# Side-chain recognition between a minibinder and a bacterial metallopeptidase family protein

The target was a metallopeptidase family protein from bacteria.

Target sequence: MTLSKEAFEKLVAEGFERLPQWVREKIKNVALLVEDEPSKEVRKREGLRRNETLLGYYHGIPLSARGEHYGVGPTMPDTITLYQMPIEEAAFDNIGSYELPIFHDAVRSVVAETIWHEFAHHFGMDEGEVRRREQGRRDRVE

Starting binder sequence: SEEALEIAKEMLQLFKDGYAFLKAAGADKKLLEELKKAIEKAQNAIDAGASEDEIFRLLGEAFDVMDKIFGKYR

Predicted starting complex, target first:
């Protein structure tokens, strides 16, 4: 890692602003967290090999598991954790340089892509629940 | 249903936005072309009024290509 946590967190905020507006509205209640690298628990849960890592990790309850009262009263928000060391490495791999204007822009791009990708995984899980509900209705009629 | 179709359209737009990000980032050209074709198939199915099962099957294919491009490991 070549950036302070504070400097990296600023680039995370700037990377988030690169997302399309409708995506930002969908995830505005999702907490963005920063950690240096995936924990041993996350690595085990995801089955990561020694030469593998994650750029980000979505944690939350799929929309399909939520009741109609989700978000009423005390609830934990969904989170996307961004892993600083893997993200800085990916940014360097993309451009081959630590020159600050270029490296910072590369970090912002990797952050945006990572948030988008984690959101897309979560969104695809919610789509599966809608299909199951629609299929259940058709089966009863038939 | 209207609900399922609206979600399919949102998912398709998400994949189109993802294509633009990944193209700008210089992702693998073969996988980008594969993703583009999968998006076009899903769009055409929506425009043609295909069944919900067929539309979501095609969106699933686009998702799989996108996931291959992104990868969760180095």
């Amino acid at each position: 890692m070549t950036l302070s946590k504070e400097a990296f967190e600023k680039l995370v905020a700037e990377g988030f602003e690169r997302l399309p507006q409708w995506v930002r509205e969908k995830i505005k209640n999702v907490a963005l967290l920063v950690e240096d690298e995936p924990s041993k628990e996350v690595r085990k849960r995801e089955g990561l090999r020694r030469n593998e890592t994650l750029l980000g990790y979505y944690h939350g309850i799929p929309l399909s598991a939520r009741g109609e009262h989700y978000g009423v009263g005390p609830t934990m928000p969904d989170t996307i954790t961004l892993y600083q060391m893997p993200i800085e490495e990916a940014a360097f791999d993309n451009i081959g340089s630590y020159e600050l204007p270029i490296f910072h822009d590369a970090v912002r791009s990797v952050v945006a892509e990572t948030i988008w990708h984690e959101f897309a995984h979560h969104f695809g899980m919610d789509e599966g629940e809608v299909r199951r509900r629609e299929q259940g209705r058709r089966d009863r009629v038939e | 249903s209207e609900e399922a179709l609206e979600i399919a359209k949102e998912m398709l737009q998400l994949f189109k936005d993802g294509y633009a990000f990944l193209k700008a980032a210089g992702a693998d050209k073969k996988l980008l072309e594969e993703l583009k074709k999968a998006i076009e198939k899903a769009q055409n199915a929506i425009d043609a009024g295909a069944s919900e099962d067929e539309i979501f099957r095609l969106l699933g294919e686009a998702f799989d290509v996108m996931d291959k491009i992104f990868g969760k490991y180095r």

Each variant's structure and change in binding were computed, not measured.

## 1. D17K

In the starting design, the first reference, Asp17 of binder helix 1 lay against target Pro20 and hydrogen-bonded to target Trp22. Swapping in D17K left a far weaker predicted binder, and the mutation was dropped. The mutant could not be placed reliably on the target. A long, positively charged side chain probably suited these two rings poorly.

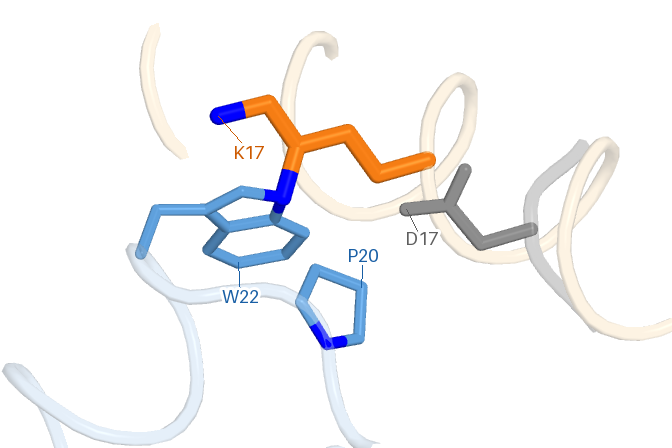
D17K beside target Pro20 and Trp22, with the old side chain in gray, the new one in orange and target residues in blue. Here and below, any dashes link polar atoms that lie close in one sampled model; a bond that most other predictions lack is treated as absent in the text.

## 2. E10R/F70S

Binder Glu10, in helix 1, formed a salt bridge with target Lys26 and touched Phe123, while Phe70, in binder helix 3, rested on target Glu113, Trp116 and His117. E10R/F70S was predicted to be strongly affinity-reducing and was discarded. No dependable binding mode emerged. Charge reversal near Lys26, the short reach of serine, or both together may have been responsible.

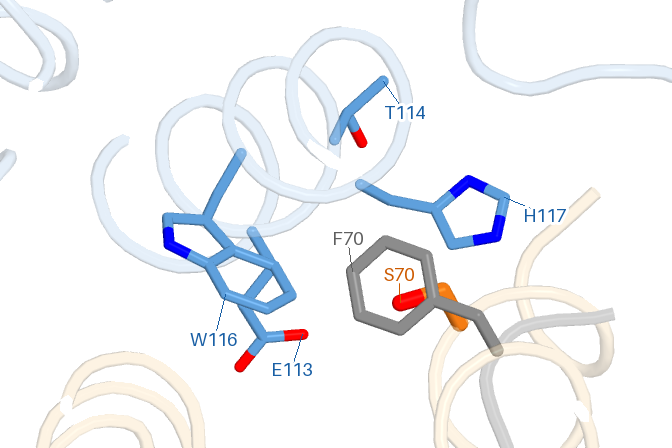
F70S with target Glu113, Thr114, Trp116 and His117.

## 3. L14H/R74Q

Leu14 of binder helix 1 sat among target Trp22, Trp116, Phe119 and Ala120, with a backbone hydrogen bond to Trp116. The binder's terminal Arg74 only grazed target Thr53. Against L14H/R74Q, the reference remained by far the better predicted binder. The mutant had no convincing bound position. A polar imidazole in a hydrophobic pocket was the likelier cause, although the mutations were not separated.

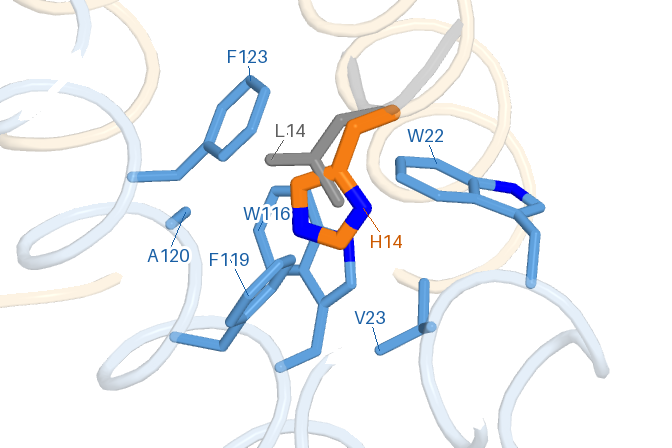
L14H laid onto the earlier design's pose, among target Trp22, Val23, Trp116, Phe119, Ala120 and Phe123.

## 4. F63I

Phe63 of binder helix 3 leaned on target Ala120 and His121. What F63I did, in essence, was leave predicted binding as it was, so it was not kept. Ile63 scarcely reached His121, but binder Phe15, Leu22 and Met66 gained contacts with target Trp116, Glu113 and Ala120, respectively. These may have compensated for the missing ring.

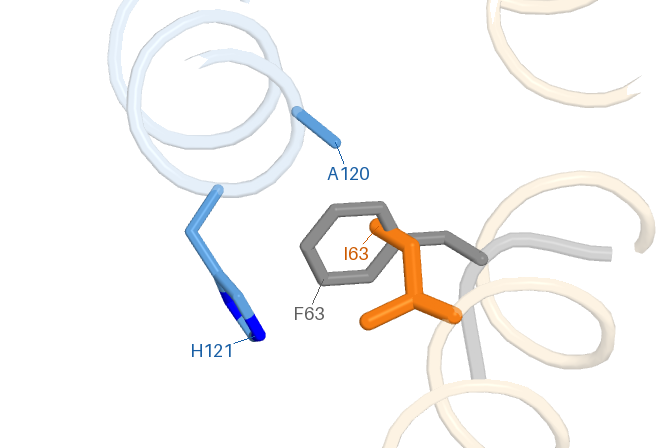
F63I beside target Ala120 and His121.

## 5. L14V

L14V altered only the binder leucine enclosed by target Trp22, Trp116, Phe119 and Ala120. In brief, predicted binding was much worse, and leucine stayed. No reliable complex was obtained. Valine is nonpolar too, but shorter and branched nearer the backbone, which suggested that the pocket required a particular shape as well as hydrophobicity.

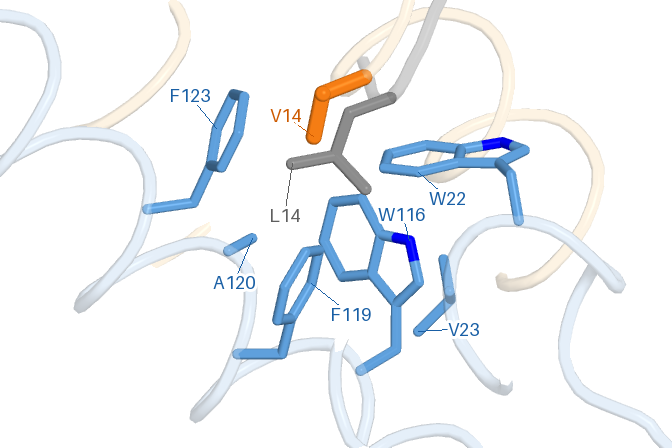
L14V among target Trp22, Val23, Trp116, Phe119, Ala120 and Phe123.

## 6. A25R/F63M

Ala25 of binder helix 1 hardly reached target Glu113, and binder Phe63 lay against target Ala120 and His121. Introducing A25R/F63M gave a far stronger predicted binder, which became the reference.

Arg25 formed a salt bridge with target Glu113 and a hydrogen bond to Asn94, packing against both, while Met63 kept the old ring's partners. Elsewhere, binder Phe70 reached target Leu55, binder Lys72 gained a backbone hydrogen bond with target Thr53 and a salt bridge with Glu89, and binder Phe21 lost target Trp116. Arginine plausibly spanned a gap to polar partners, but its contribution could not be separated from methionine's.

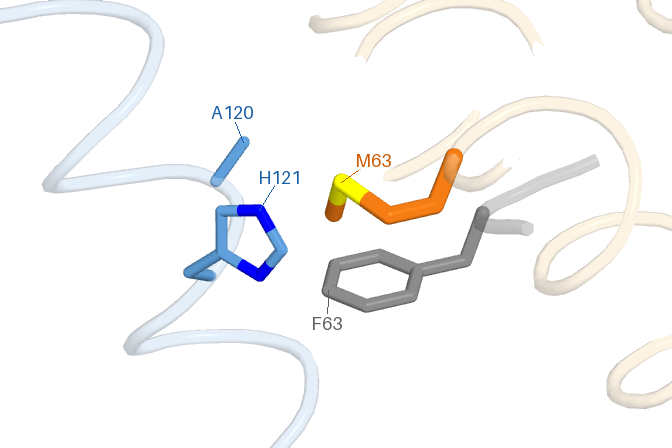
F63M beside target Ala120 and His121.

## 7. F21M

In the new reference, Phe21 of binder helix 1 touched target Arg18, Leu19 and Pro20. F21M was computed to be strongly affinity-enhancing and was carried forward. Met21 lay against target Trp116 instead. Binder Glu3 no longer sat near the like-charged target Glu134, while the recently gained contacts with target Leu55 and Glu89 disappeared. A flexible thioether probably fitted against the indole more easily than a rigid phenyl ring.

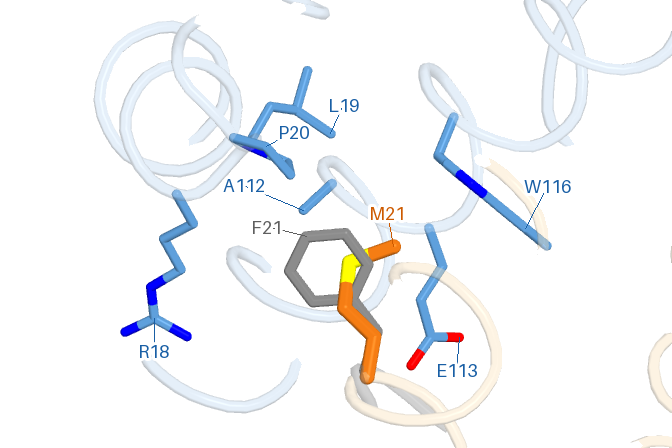
F21M with target Arg18, Leu19, Pro20, Ala112, Glu113 and Trp116.

## 8. L14I/L22S

In binder helix 1, Leu14 filled its pocket, now including target Phe123, and Leu22 brushed target Glu113. With L14I/L22S in place, the mutant fell far behind the reference in predicted binding and was set aside.

Ile14 and Ser22 kept the same partners. Binder Arg25 and Arg74 lost packing against target Asn94 and Glu52, respectively, and binder Lys72 regained target Glu89. These shifts did not readily explain so large a loss. Isoleucine's branching or serine's low helix propensity may have contributed.

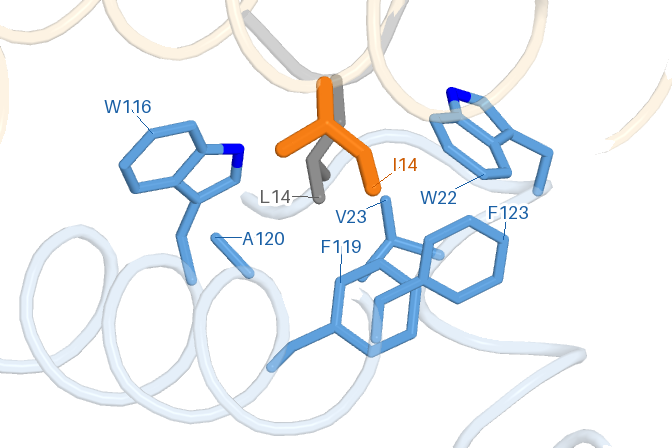
L14I among target Trp22, Val23, Trp116, Phe119, Ala120 and Phe123.

## 9. I7H/M66V

Ile7 of binder helix 1 touched target Phe123 and Val130, and Met66 of helix 3 touched target Trp116. The effect of I7H/M66V was to boost predicted binding, and this mutant became the reference.

His7 hydrogen-bonded to the backbone of target Phe123 and lay against that residue and Glu127. Val66 still met Trp116, and binder Phe70 recovered target Leu55. Histidine's combination of packing and hydrogen bonding offered a plausible reason, though neither mutation was tested alone.

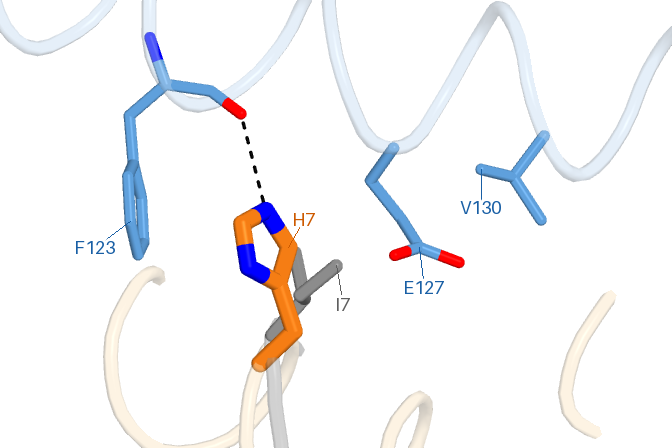
I7H with target Phe123, Glu127 and Val130.

## 10. F15L/D17V

In binder helix 1, Phe15 rested on target Trp116, while Asp17 touched target Pro20 and hydrogen-bonded to Trp22. In a word, the prediction for F15L/D17V was neutral, and the reference stood.

Leu15 only skimmed Trp116, but Val17 packed against Pro20, Trp22 and Trp116. Binder Leu14 and Met21 added target Val23 and Leu19, respectively. Nonpolar packing apparently could stand in for the aspartate's hydrogen bond.

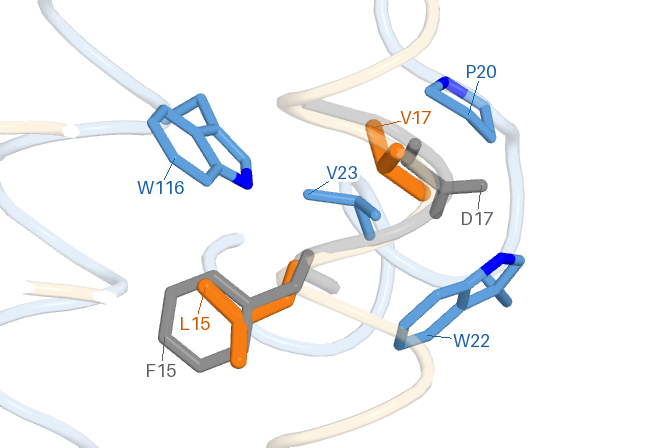
F15L/D17V with target Pro20, Trp22, Val23 and Trp116.

## 11. E10R/F15V

Binder Glu10 paired with target Lys26 and touched Trp22 and Phe123, while binder Phe15 met target Trp116. Swapping in E10R/F15V left an about equally good predicted binder, which was not adopted.

Arg10 kept Phe123 but placed a positive charge near Lys26. Val15 hardly reached Trp116, and binder Gln13 lost target Trp22. The salt bridge thus seemed dispensable here, pointing toward F70S as the liability in mutant 2, although the backgrounds differed.

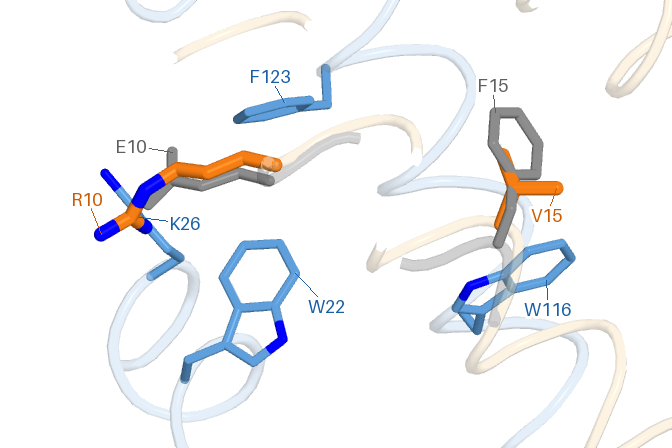
E10R/F15V with target Trp22, Lys26, Trp116 and Phe123.

## 12. D53E

Asp53 of binder helix 3 made only glancing contact with target Arg131. D53E was predicted to be affinity-neutral and was not retained. Glu53 came no more firmly into contact, so lengthening the acid at this peripheral site apparently added little.

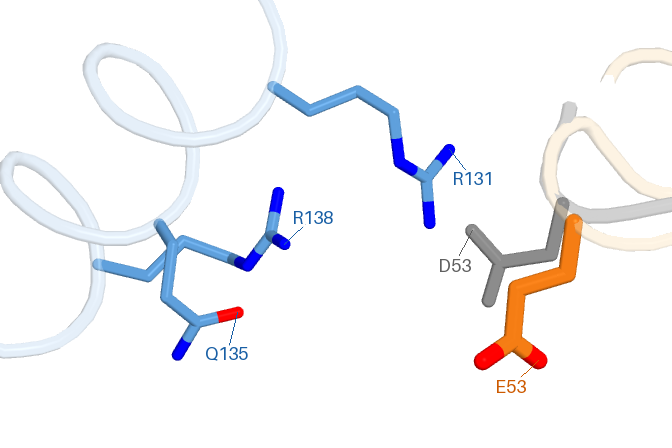
D53E near target Arg131, Gln135 and Arg138.

## 13. E10L/L14P

Binder Glu10 engaged target Trp22, Lys26 and Phe123, one helical turn from binder Leu14 in the aromatic pocket. Compared with E10L/L14P, the reference was much the better predicted binder and stayed in place.

Leu10 made no lasting contact. Pro14 kept target Trp22, Phe119 and the backbone hydrogen bond, but lost packing against Trp116, Ala120 and Phe123. Binder Phe15 and Phe56 lost target Trp116 and Arg131, respectively, although binder Leu59 gained target Met125. Proline probably underfilled the pocket and strained the helix, and E10L may have added to the cost.

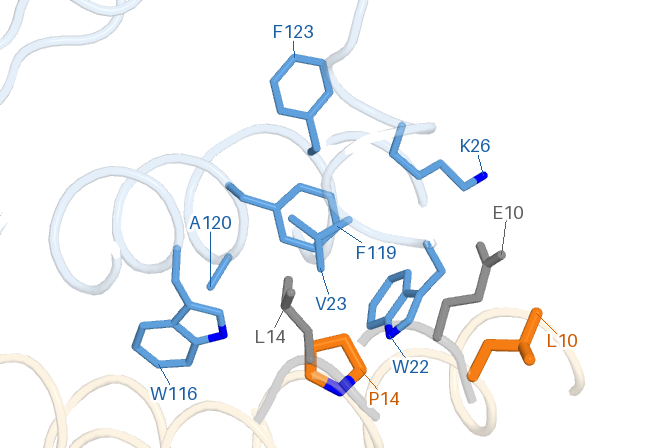
E10L/L14P with target Trp22, Val23, Lys26, Trp116, Phe119, Ala120 and Phe123.

## 14. D53E/K72I

Binder Asp53 grazed target Arg131, and Lys72, in the binder's terminal loop, shared a backbone hydrogen bond with target Thr53. D53E/K72I essentially left computed binding unchanged, and neither mutation was kept. Glu53 remained marginal, while Ile72 preserved the bond and added contact with target Glu52. A link between two backbones presumably depended little on the side chain.

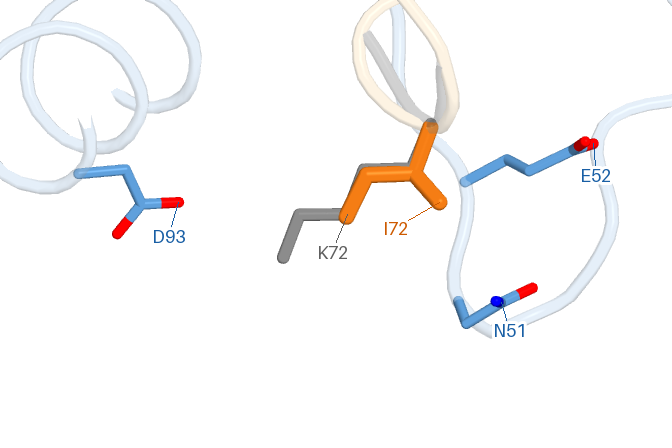
K72I with target Asn51, Glu52 and Asp93.

## 15. F70K

Binder Phe70 lay against target Leu55, Glu113 and His117. The predicted effect of F70K could be summed up as neutral, and phenylalanine stayed.

Lys70 kept His117 and formed a salt bridge with Glu113. Binder Arg74 gained a backbone hydrogen bond with target Leu55, while binder Phe15 and Arg25 lost packing against target Trp116 and Asn94, respectively. Unlike serine, lysine was perhaps long enough to trade ring packing for an ion pair.

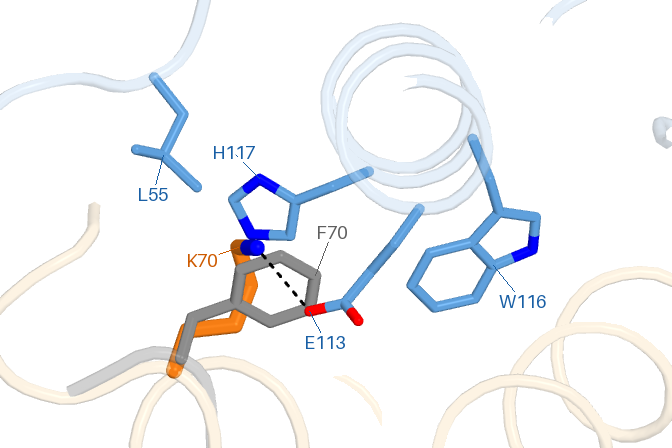
F70K with target Leu55, Glu113, Trp116 and His117.

## 16. D67N

Asp67 of binder helix 3 hydrogen-bonded to target His117 and His121. Introducing D67N gave a binder of about the same predicted strength, so the reference was unchanged. Asn67 bonded to both histidines, suggesting that a well-placed polar group mattered more than a negative charge.

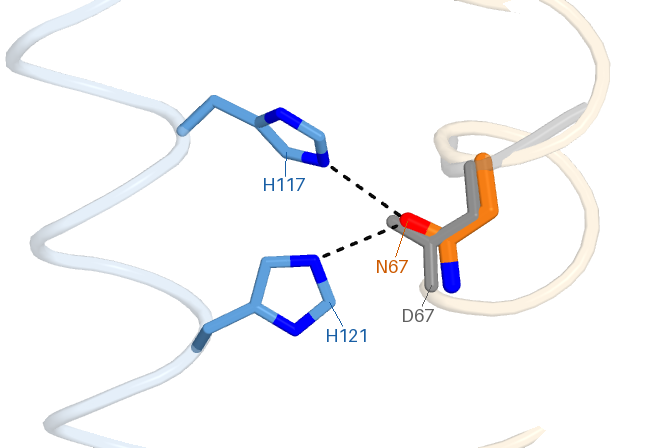
D67N beside target His117 and His121.

## 17. D53N/F56L

In binder helix 3, Asp53 brushed target Arg131, and Phe56 lay across target Glu127 and Arg131. D53N/F56L was modelled as affinity-neutral and was not carried forward. Asn53 hydrogen-bonded to Arg131, and Leu56 kept both of the ring's partners. Either aromaticity was unnecessary here or the new bond offset its loss.

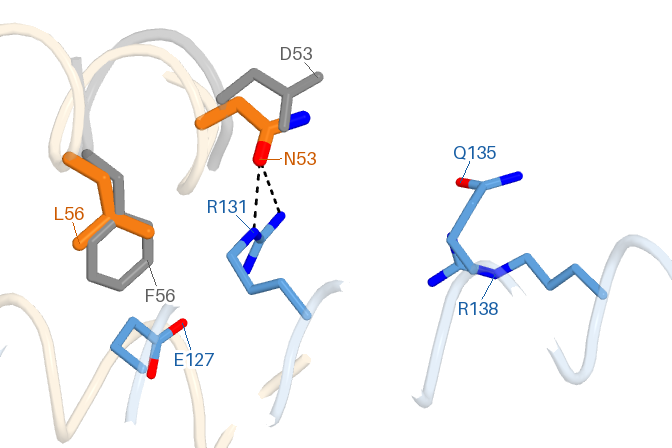
D53N/F56L with target Glu127, Arg131, Gln135 and Arg138.

## 18. Q13D/F56E

Gln13 of binder helix 1 touched target Trp22, and binder Phe56 rested on target Glu127 and Arg131. With Q13D/F56E in place, the reference was roughly matched in predicted binding but not replaced. Asp13 scarcely reached Trp22, Glu56 formed a salt bridge with Arg131, and binder Met21 gained target Leu19. The ion pair may have balanced the lost packing.

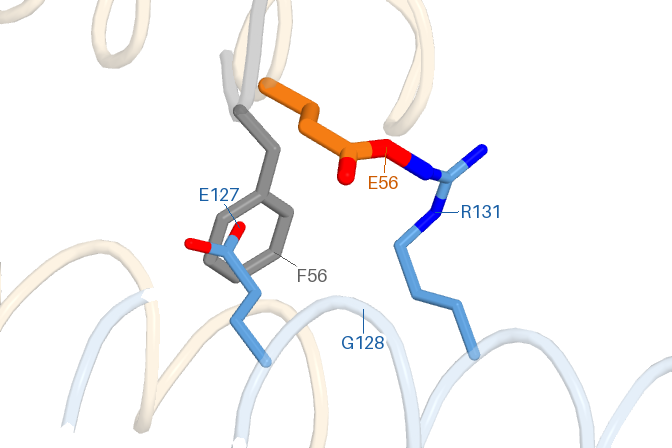
F56E with target Glu127, Gly128 and Arg131.

## What the target wants from a binder

The best design was mutant 9, which carried I7H/F21M/A25R/F63M/M66V. It had a confidently modelled interface and was predicted to bind far better than the start.

Final binder sequence: SEEALEHAKEMLQLFKDGYAMLKARGADKKLLEELKKAIEKAQNAIDAGASEDEIFRLLGEAMDVVDKIFGKYR

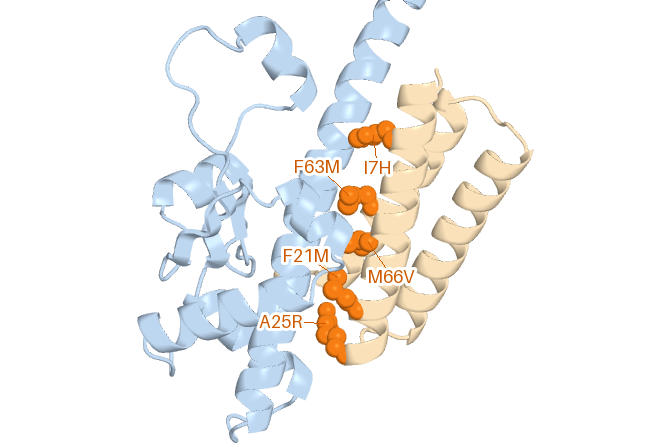
The final complex, with the target in pale blue, the binder in pale orange and side chains that differ from the start as orange spheres.

The predictions favored a hydrophobic center with leucine at binder position 14, among target Trp22, Trp116, Phe119, Ala120 and Phe123. They also favored flexible Met21 against target Ala112 and Trp116, the only gain traced to a single mutation. On either side they favored polar binder residues that both packed and bonded: Arg25 at target Glu113 and Asn94, and His7 at target Phe123. These shared their credit with the nonpolar binder residues Met63 and Val66, respectively.

Further out, the favored binder offered a hydrogen-bonding group at position 67 to target His117 and His121, and a side chain at 70 long enough to reach His117. Its terminal Tyr73 and Arg74 bonded to target Asp93 and Glu52, respectively, though neither was tested alone. Binder positions 13, 15, 53, 56 and 72 tolerated the substitutions tried, without predicted gain.

The predictions argued against replacing binder Leu14, since every mutant that did so fared far worse, even with valine or isoleucine. They also disfavored lysine at position 17 and, less certainly, a side chain as small as serine at position 70.